Designing a minibinder for the PINc nucleotide-binding protein of Fervidicoccus fontis

How does a small protein grip a surface that is partly oily and partly charged? This site on the PINc nucleotide-binding protein of Fervidicoccus fontis sets leucine, isoleucine and aromatic rings among lysine, arginine and glutamate. A binder must cover the nonpolar patches while leaving polar groups access to water or a partner. All structures and binding effects here are inferred by computation, not observed in experiments.

Target sequence: MGDLEVIKNIYVVLDTNFLFMHLRKFDVFEEISSLINYKPEFICLESVLNELEKLERKNRKNDNEIKKRIGLIKEKCELQKSNYFSADKDILEIALNLTEKGIVIVATNDRELRRKLRQIGIKSIYYRESENSLETDFEFWL

Starting binder: QPPYGSGKYGAYFTPEEQREFDELFARNAANWPRVSNGEPTEEEVRAMRREFREFFRRAREQRQ

Co-folded model of the target and the binder:
């Protein structure tokens, strides 16, 4: 990349599994930013956020930590209203379109989606439970 | 069996859409062990992405 080039944006599209992990394990926004050493634009499906909010309201515990974590999703994500297909297909389409605008990474634990992403040259981040850490499949471009 | 056109999350692919989607991957799968090794050219990758984007565009238009 030349010195005169404008730094392209990095987009991270979060699947449902990563947002559930955000509620249950750790702050995925901070962990992803640390992993890639950059503050990306986070993209989330509004339909997934709405589902998480419904589940939180059904929780009989008044858990302020869960409410704060949902609040972070609203703060950090650019919410996409796309709901034409299943969530994984909507995520795939969004990621495909974003490749025209910058560097695209999809954060997902779904092995089938990761396989499809690799076939079209889109990078992914996933959680490796045995090591309790996020990992990438794109070390070759660093 | 996933519901067609349920509307709750959006719709699963119709059977025709699912066939076309699978055929796009199948057409490219013979060459795609090489994607993980960086063997497709940038032009080949862009062409693959265009095919998938056009498929999604058509499918989305049918839902609008």
């Amino acid at each position: 990349m030349g010195d005169l080039e404008v730094i392209k944006n990095i987009y991270v599209v979060l699947d449902t599994n990563f947002l559930f992990m955000h509620l249950r394990k750790f702050d995925v926004f901070e962990e992803i930013s640390s992993l890639i050493n950059y503050k990306p634009e986070f993209i989330c499906l509004e339909s997934v956020l709405n589902e998480l909010e419904k589940l939180e309201r059904k929780n009989r515990k008044n858990d302020n930590e869960i409410k704060k974590r949902i609040g972070l999703i609203k703060e950090k994500c650019e919410l996409q209203k796309s709901n034409y297909f299943s969530a994984d297909k909507d995520i795939l389409e969004i990621a495909l379109n974003l490749t025209e605008k910058g560097i695209v990474i999809v954060a997902t634990n779904d092995r089938e989606l990761r396989r499809k992403l690799r076939q079209i040259g889109i990078k992914s981040i996933y959680y490796r439970e045995s090591e309790n850490s996020l990992e990438t499949d794109f070390e070759f471009w660093l | 069996q996933p519901p067609y056109g349920s509307g709750k999350y959006g719709a699963y692919f119709t059977p025709e859409e699912q066939r076309e989607f699978d055929e796009l991957f199948a057409r490219n799968a013979a060459n795609w062990p090489r994607v993980s090794n960086g063997e497709p050219t940038e032009e080949e990758v862009r062409a693959m992405r265009r095919e998938f984007r056009e498929f999604f565009r058509r499918a989305r238009e049918q839902r609008q």

The 64-residue binder has an opening loop followed by two helices. Residues numbered above 64 belong to the target; lower numbers belong to the binder unless stated otherwise. Each trial modifies the current lead, initially the starting binder, and is compared with it.

1. We begin with R49K. Arg49, in the second helix, lies against Leu96 and Thr99 and hydrogen-bonds to the backbone of Ile120 and Gly121. With lysine here, the target is predicted to find the binder a looser partner. No reliable binding mode emerges. Lysine keeps the charge but lacks arginine's flat hydrogen-bonding group, suggesting that charge alone is insufficient.

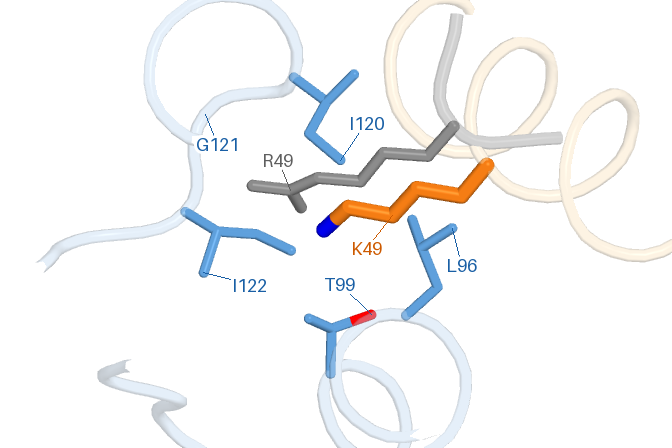
R49K near Leu96, Thr99, Ile120 and Gly121, with the old side chain gray, the new one orange and target residues blue. Here and below, any dashes link polar atoms that lie close in one sampled model; only those that persist from model to model count as bonds in the text.

2. Next comes F13Y+V35I. Phe13, in the opening loop, rests on Phe85 and Lys89; Val35, in the first helix, meets Gln119. Versus the current lead, the pair is predicted to bind worse. Its placement is uncertain, so we cannot tell whether the added hydroxyl or the extra methyl group is responsible.

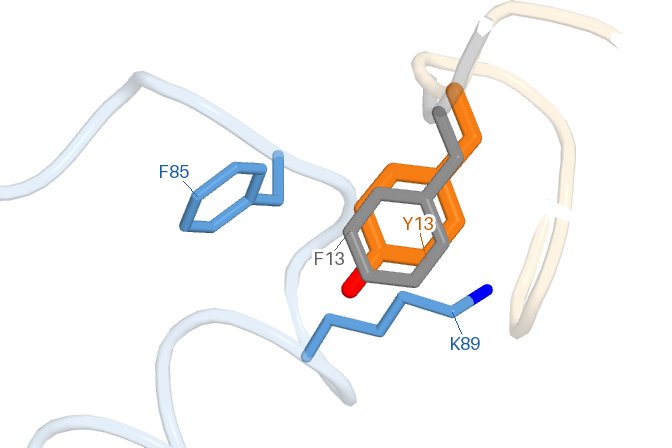
F13Y beside Phe85 and Lys89.

3. F13M+F25V+R49Y+R60Y revisits Phe13 and Arg49. It also replaces Phe25, which leans on Lys116 and Gln119 from the first helix, and Arg60, which touches Tyr84 and forms a salt bridge with Glu93 from the second. Predicted affinity falls sharply. The model cannot settle on a complex; losing aromatic packing and polar anchors together is a plausible cause.

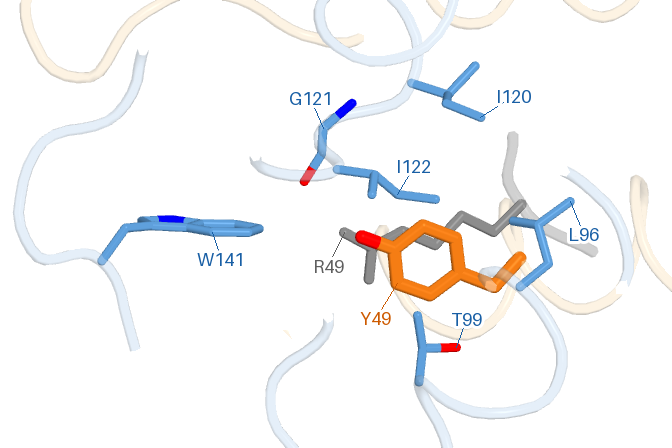
R49Y near Leu96, Thr99, Ile120 and Gly121.

4. We evaluate F56N+R63L, both in the second helix. Phe56 sits among Phe85, Lys89, Leu92, Glu93 and Leu96, while Arg63 contacts Tyr84 and Phe85 and hydrogen-bonds to the Tyr84 backbone. This binder is expected to bind much more weakly. No dependable arrangement appears. Small, polar asparagine probably covers the nonpolar patch poorly, and leucine's side chain cannot hydrogen-bond.

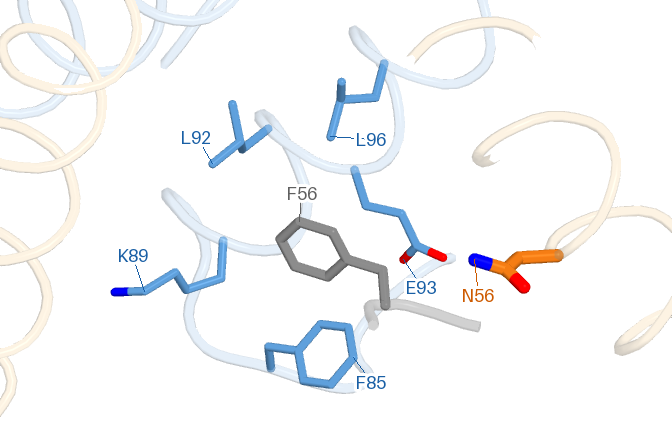
F56N among Phe85, Lys89, Leu92, Glu93 and Leu96, with the variant overlaid on the earlier design's pose.

5. R49K+F56Y changes the arginine beside Leu96 and Thr99 and adds a hydroxyl to the ring between Phe85 and Leu96. With both built in, the target is predicted to hold the binder more loosely. Its position is unresolved. R49K already fares worse alone, so we learn little about tyrosine.

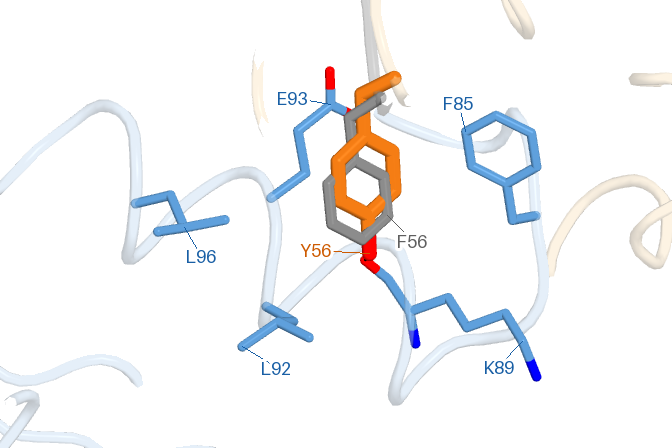
F56Y amid Phe85, Lys89, Leu92, Glu93 and Leu96.

6. W32K+F56Y pairs that same ring substitution with replacement of Trp32, which touches Gln119 from the first helix. Versus the current lead, predicted binding is about equal, and the lead is kept. Tyr56 packs against Phe85, Glu93 and Leu96 and hydrogen-bonds to the Lys89 backbone, while Lys32 makes no lasting contact. Tyrosine seems tolerated, perhaps because it preserves the ring and finds its hydroxyl a partner.

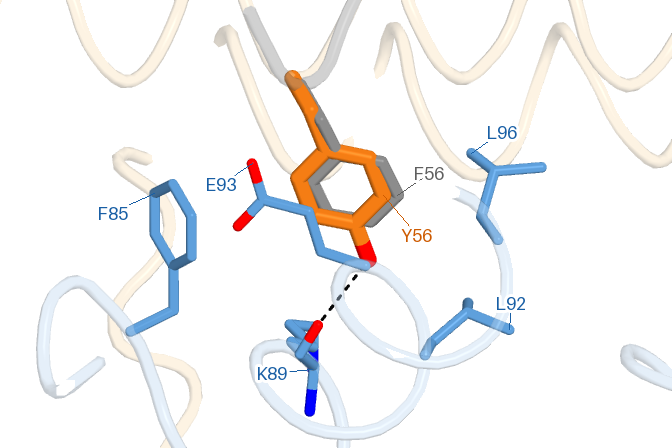
F56Y with Phe85, Lys89, Glu93 and Leu96.

7. Consider Y9V+F25Q+W32T+R53H. Tyr9, in the loop, has no stable contact; Phe25 and Trp32 both meet Gln119. Arg53, in the second helix, runs along Leu96 and Asn97 and pairs with Glu100. Computed affinity falls. With no trustworthy complex, explanation is tentative, but short, mostly neutral histidine would struggle to reproduce that salt bridge.

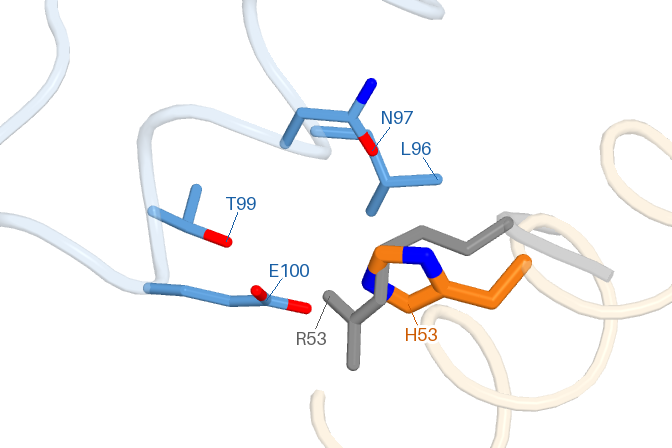
R53H near Leu96, Asn97, Thr99 and Glu100.

8. We evaluate R49L+Q64A, replacing the arginine that bonds to the Ile120 and Gly121 backbone and the terminal glutamine that bonds to Tyr84. This binder is predicted to bind more weakly. It shifts on the target: Leu49 only grazes Leu96, Thr99 and Ile120, and Ala64 loses touch. Neither side chain can hydrogen-bond, which may explain the decline.

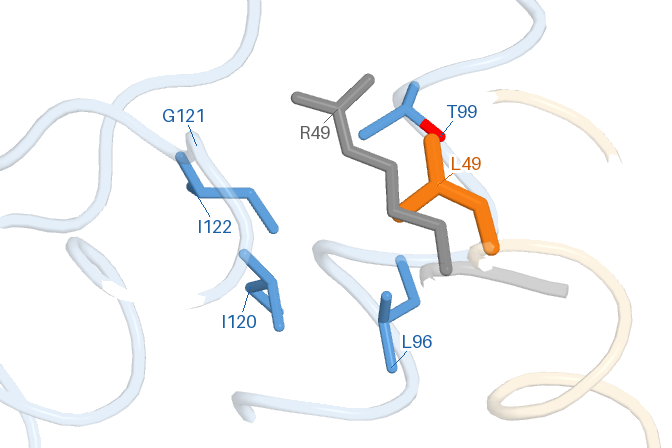
R49L near Leu96, Thr99, Ile120 and Gly121.

9. S36Q+M48Y+R60F+Q64Y alters Ser36 and Met48, which brush Arg118 and Gln119 respectively, along with Arg60, the partner of Glu93, and Gln64, the partner of Tyr84. The target is expected to find this variant a looser partner. No convincing placement results. Phenylalanine cannot form a salt bridge, though any of the four substitutions could contribute.

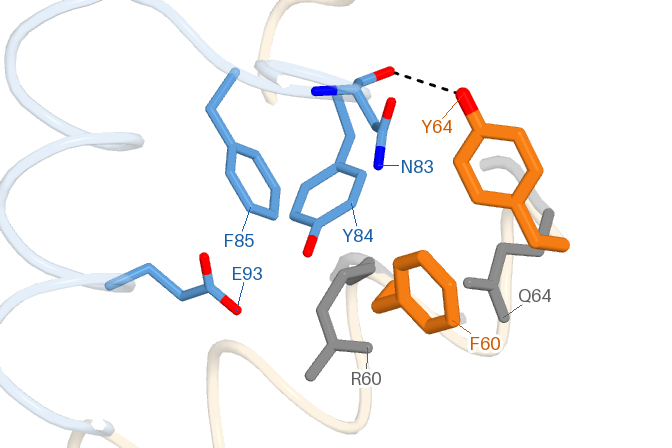
R60F+Q64Y near Asn83, Tyr84, Phe85 and Glu93.

10. R49H replaces only the arginine spanning Leu96, Thr99 and the Ile120 and Gly121 backbone. Versus the current lead, it is predicted to bind better, and it becomes the new lead. His49 keeps the packing and the Ile120 hydrogen bond, while the binder shifts and Met48 meets Ile120. A compact, flat hydrogen-bond donor apparently suits this spot; lysine, leucine and tyrosine each lack part of that description.

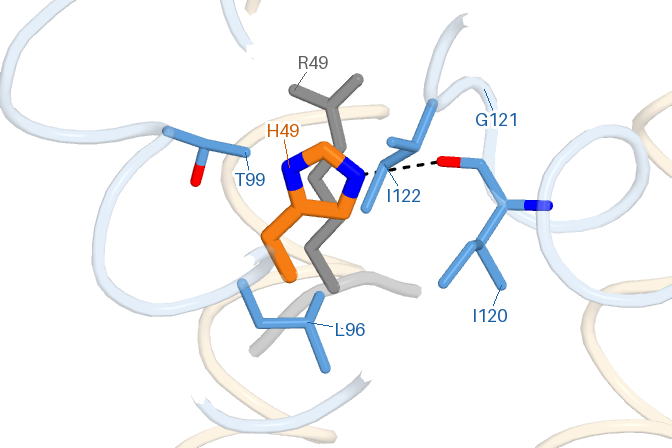
R49H beside Leu96, Thr99, Ile120 and Gly121.

11. P3K+F56S+R60H+R63L changes Pro3, a loop residue without lasting contact, together with Phe56 on the patch around Leu92, Arg60 at Glu93 and Arg63 at Tyr84. Modelled affinity drops steeply. The binder has no reliable placement, probably because the end of its second helix loses both nonpolar bulk and polar reach.

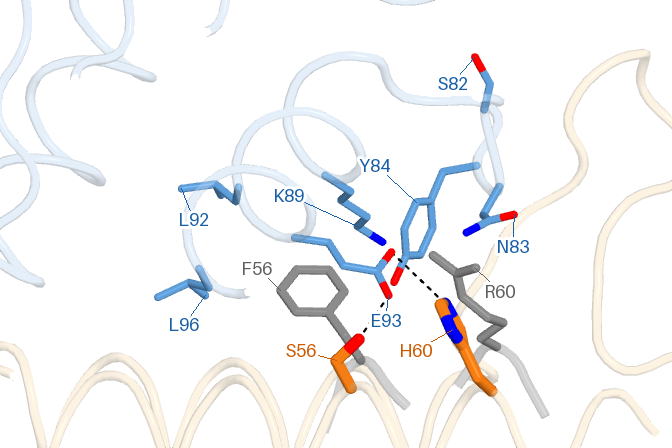
F56S+R60H near Tyr84, Lys89, Leu92, Glu93 and Leu96.

12. We evaluate A11G+H49R. Ala11, in the loop, forms a backbone-to-backbone hydrogen bond with Ser86; His49 bonds to the Ile120 backbone. Binding is predicted to be weaker. Gly11 preserves the loop bond and Arg49 regains Gly121, but Phe25 leaves Ile120, Trp32 leaves Gly121 and Arg53 loses a hydrogen bond to Thr99. Given trial 10, the return to arginine is the likelier cause.

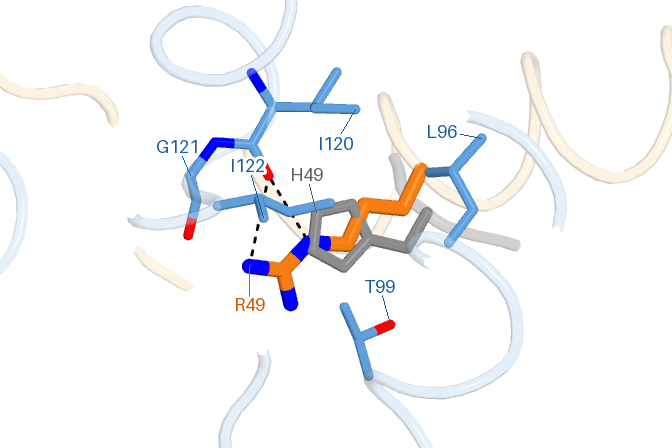
H49R beside Leu96, Thr99, Ile120 and Gly121.

13. V35L+P40M changes Val35 in the first helix and Pro40 in the connecting loop, neither of which steadily touches the target in the current lead. The target is predicted to find this binder a tighter partner, and both substitutions are carried forward. Leu35 reaches Ile120 and Gly121, and Phe25 gains Leu92, while Met40 stays clear. Leucine's longer reach is a plausible explanation, but neither substitution is tested alone.

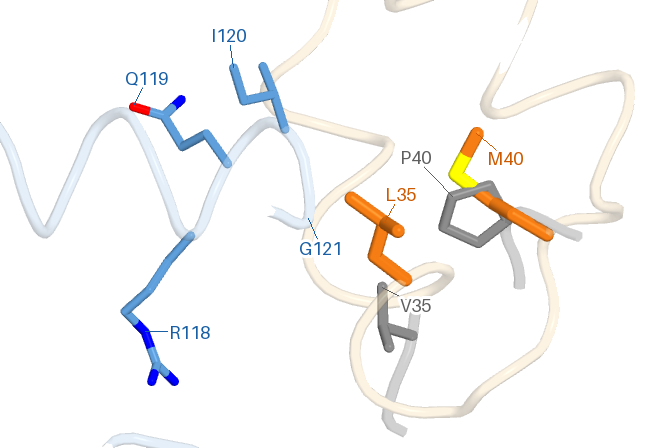
V35L+P40M, with the target's Arg118, Gln119, Ile120 and Gly121.

14. F56L exchanges the ring nestled among Phe85, Lys89, Leu92, Glu93 and Leu96 for a branched aliphatic group. Versus the current lead, it is expected to bind worse. Leu56 retains only Phe85 and Glu93. This single substitution suggests that being nonpolar is not enough: the patch seems to need a ring's breadth, which tyrosine also supplies.

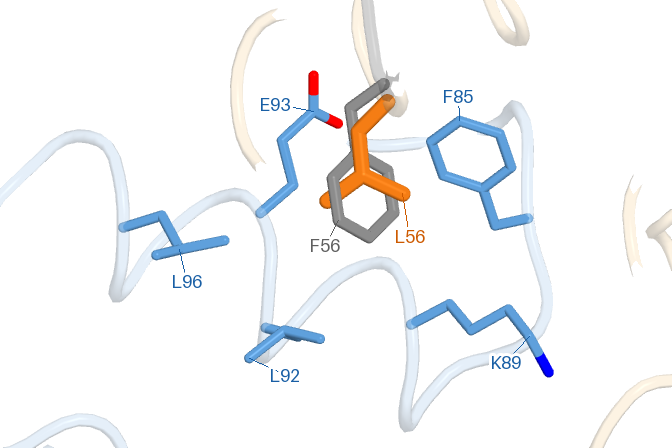
F56L among Phe85, Lys89, Leu92, Glu93 and Leu96.

15. Now take Y9D+W32G+H49R+F56R. In the current lead, Tyr9 touches the target's Val48 and Ala87, Trp32 touches Arg118, His49 bonds to Ile120, and Phe56 covers the patch around Leu92. Predicted affinity falls a long way. No binding mode is well supported. Arginine would put charge against leucines and near Lys89, while glycine may destabilize the first helix.

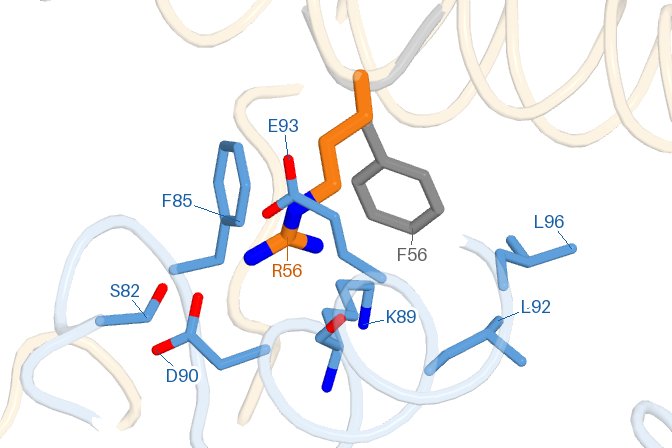
F56R near Phe85, Lys89, Leu92, Glu93 and Leu96, with the variant overlaid on the earlier design's pose.

16. We evaluate F13W+Q18D+R53E+R60V. Phe13 rests on Phe85 and Lys89, Gln18 skims Lys89, and Arg53 and Arg60 pair with Glu100 and Glu93. This binder is predicted to bind far more weakly. It shifts, with Trp13 against Tyr84 and Lys89, Asp18 still skimming Lys89, and Val60 against Asn83. Both salt bridges vanish and Glu53 lies near Glu100, so charge mismatch probably contributes.

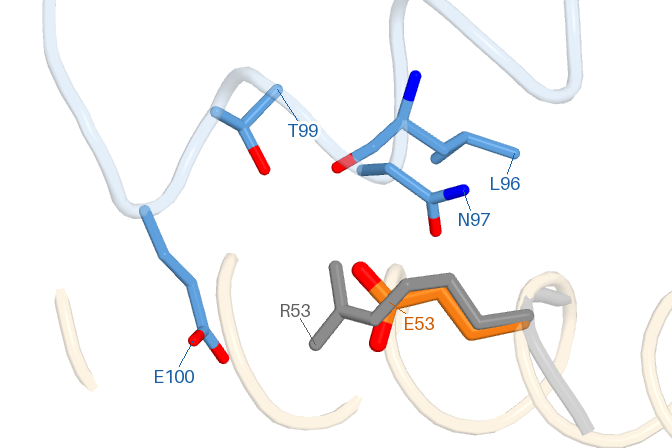
R53E near Leu96, Asn97, Thr99 and Glu100.

17. G5A+A11G+A30S+W32A affects the loop and first helix. Gly5 and Ala30 make no persistent contact, Ala11 shares backbone hydrogen bonds with Tyr84 and Ser86, and Trp32 leans on Arg118. The target is predicted to hold this variant more tightly, making it the new lead. Ala5 brushes Asn83 and Tyr84, Gly11 keeps only the Ser86 bond, and Ser30 remains uninvolved. Ala32 meets Arg118 and Gln119, and the Phe25 backbone gains a hydrogen bond to Gln119. Less bulk may let the helix settle closer, though no substitution can be credited individually.

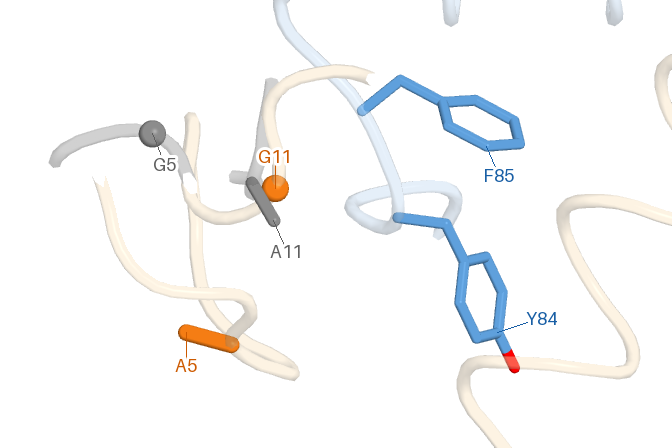
A11G+G5A near Tyr84 and Phe85.

18. In K8T+Y9M+F25E+R63Q, Lys8 starts in light contact with Asn83 and Tyr9 with no steady partner. Phe25 covers Lys116, Gln119 and Ile120, and Arg63 bonds to the Tyr84 backbone. Versus the current lead, predicted binding is worse. Thr8 loses contact and Met9 grazes Ser86 and Ala87. Glu25 forms salt bridges with Arg115 and Lys116, but Gln63 keeps only Phe85, and Gln64 loses its Tyr84 bond. The new charge pairs may not repay the lost packing and hydrogen bonds.

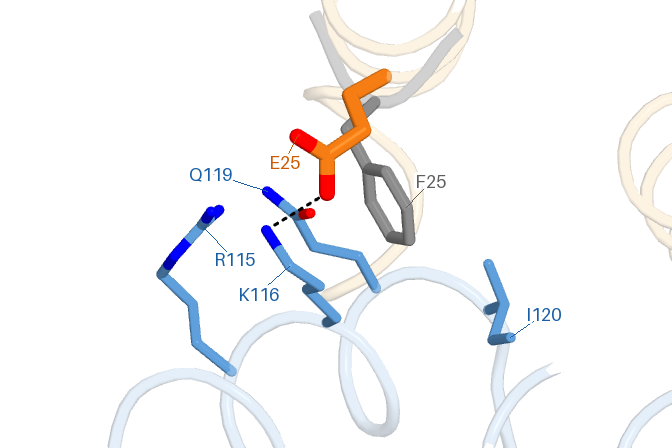
F25E near Arg115, Lys116, Gln119 and Ile120.

19. F56V+R60M replaces the ring over Leu92 and Leu96 and the arginine that now engages Ser82, Tyr84 and Glu93. Computed affinity falls sharply. The model finds no dependable complex. Valine is smaller even than leucine, and methionine has no charge to offer Glu93, so both may contribute.

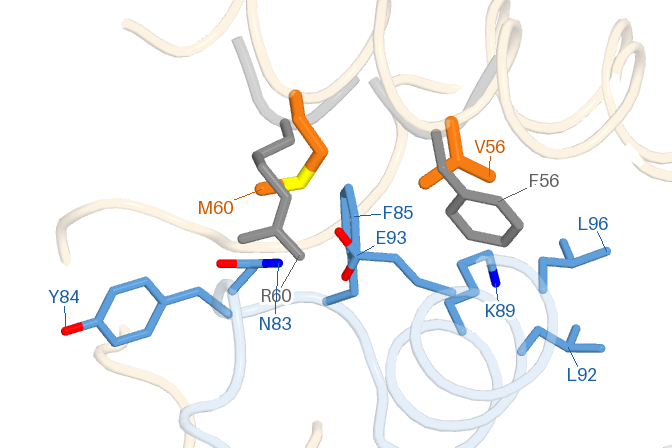
F56V+R60M near Tyr84, Phe85, Leu92, Glu93 and Leu96.

The best design overall comes from trial 17 and carries G5A+A11G+A30S+W32A+V35L+P40M+R49H. It is predicted to bind far better than the starting binder, with a confidently modelled interface.

Final binder: QPPYASGKYGGYFTPEEQREFDELFARNASNAPRLSNGEMTEEEVRAMHREFREFFRRAREQRQ

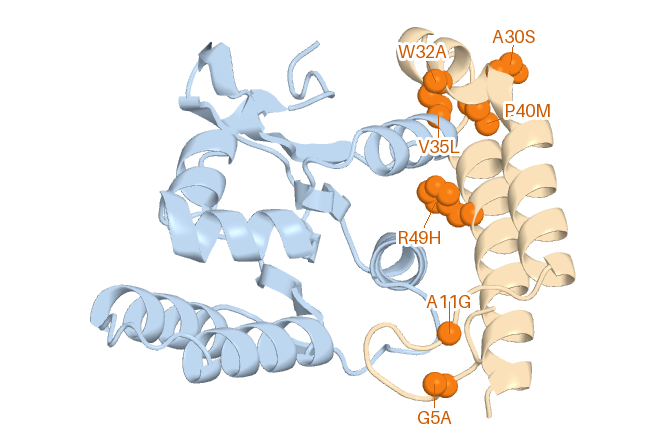
The final complex, with the target pale blue, the binder pale orange and side chains that differ from the start shown as orange spheres.

What does this target want? The predictions favor an aromatic ring at binder position 56, spanning Phe85, Leu92 and Leu96, and a compact, flat hydrogen-bond donor, histidine, at 49 beside the Ile120 backbone. These preferences have the most direct support, from single substitutions. Phe13, Phe21, Phe25 and Phe52 provide the surrounding packing, although Phe21 and Phe52 are never varied.

On evidence from combined substitutions, the predictions also favor long, positive side chains at 53 and 60, facing Glu100 and Glu93, and arginine at 63 for the Tyr84 backbone. Leucine at 35 and alanine at 32 appear to suit the stretch from Arg118 to Gly121. They disfavor small, aliphatic or charged residues at 56, lysine or leucine at 49, negative charge opposite Glu100, and giving up the ring at 25 for salt bridges.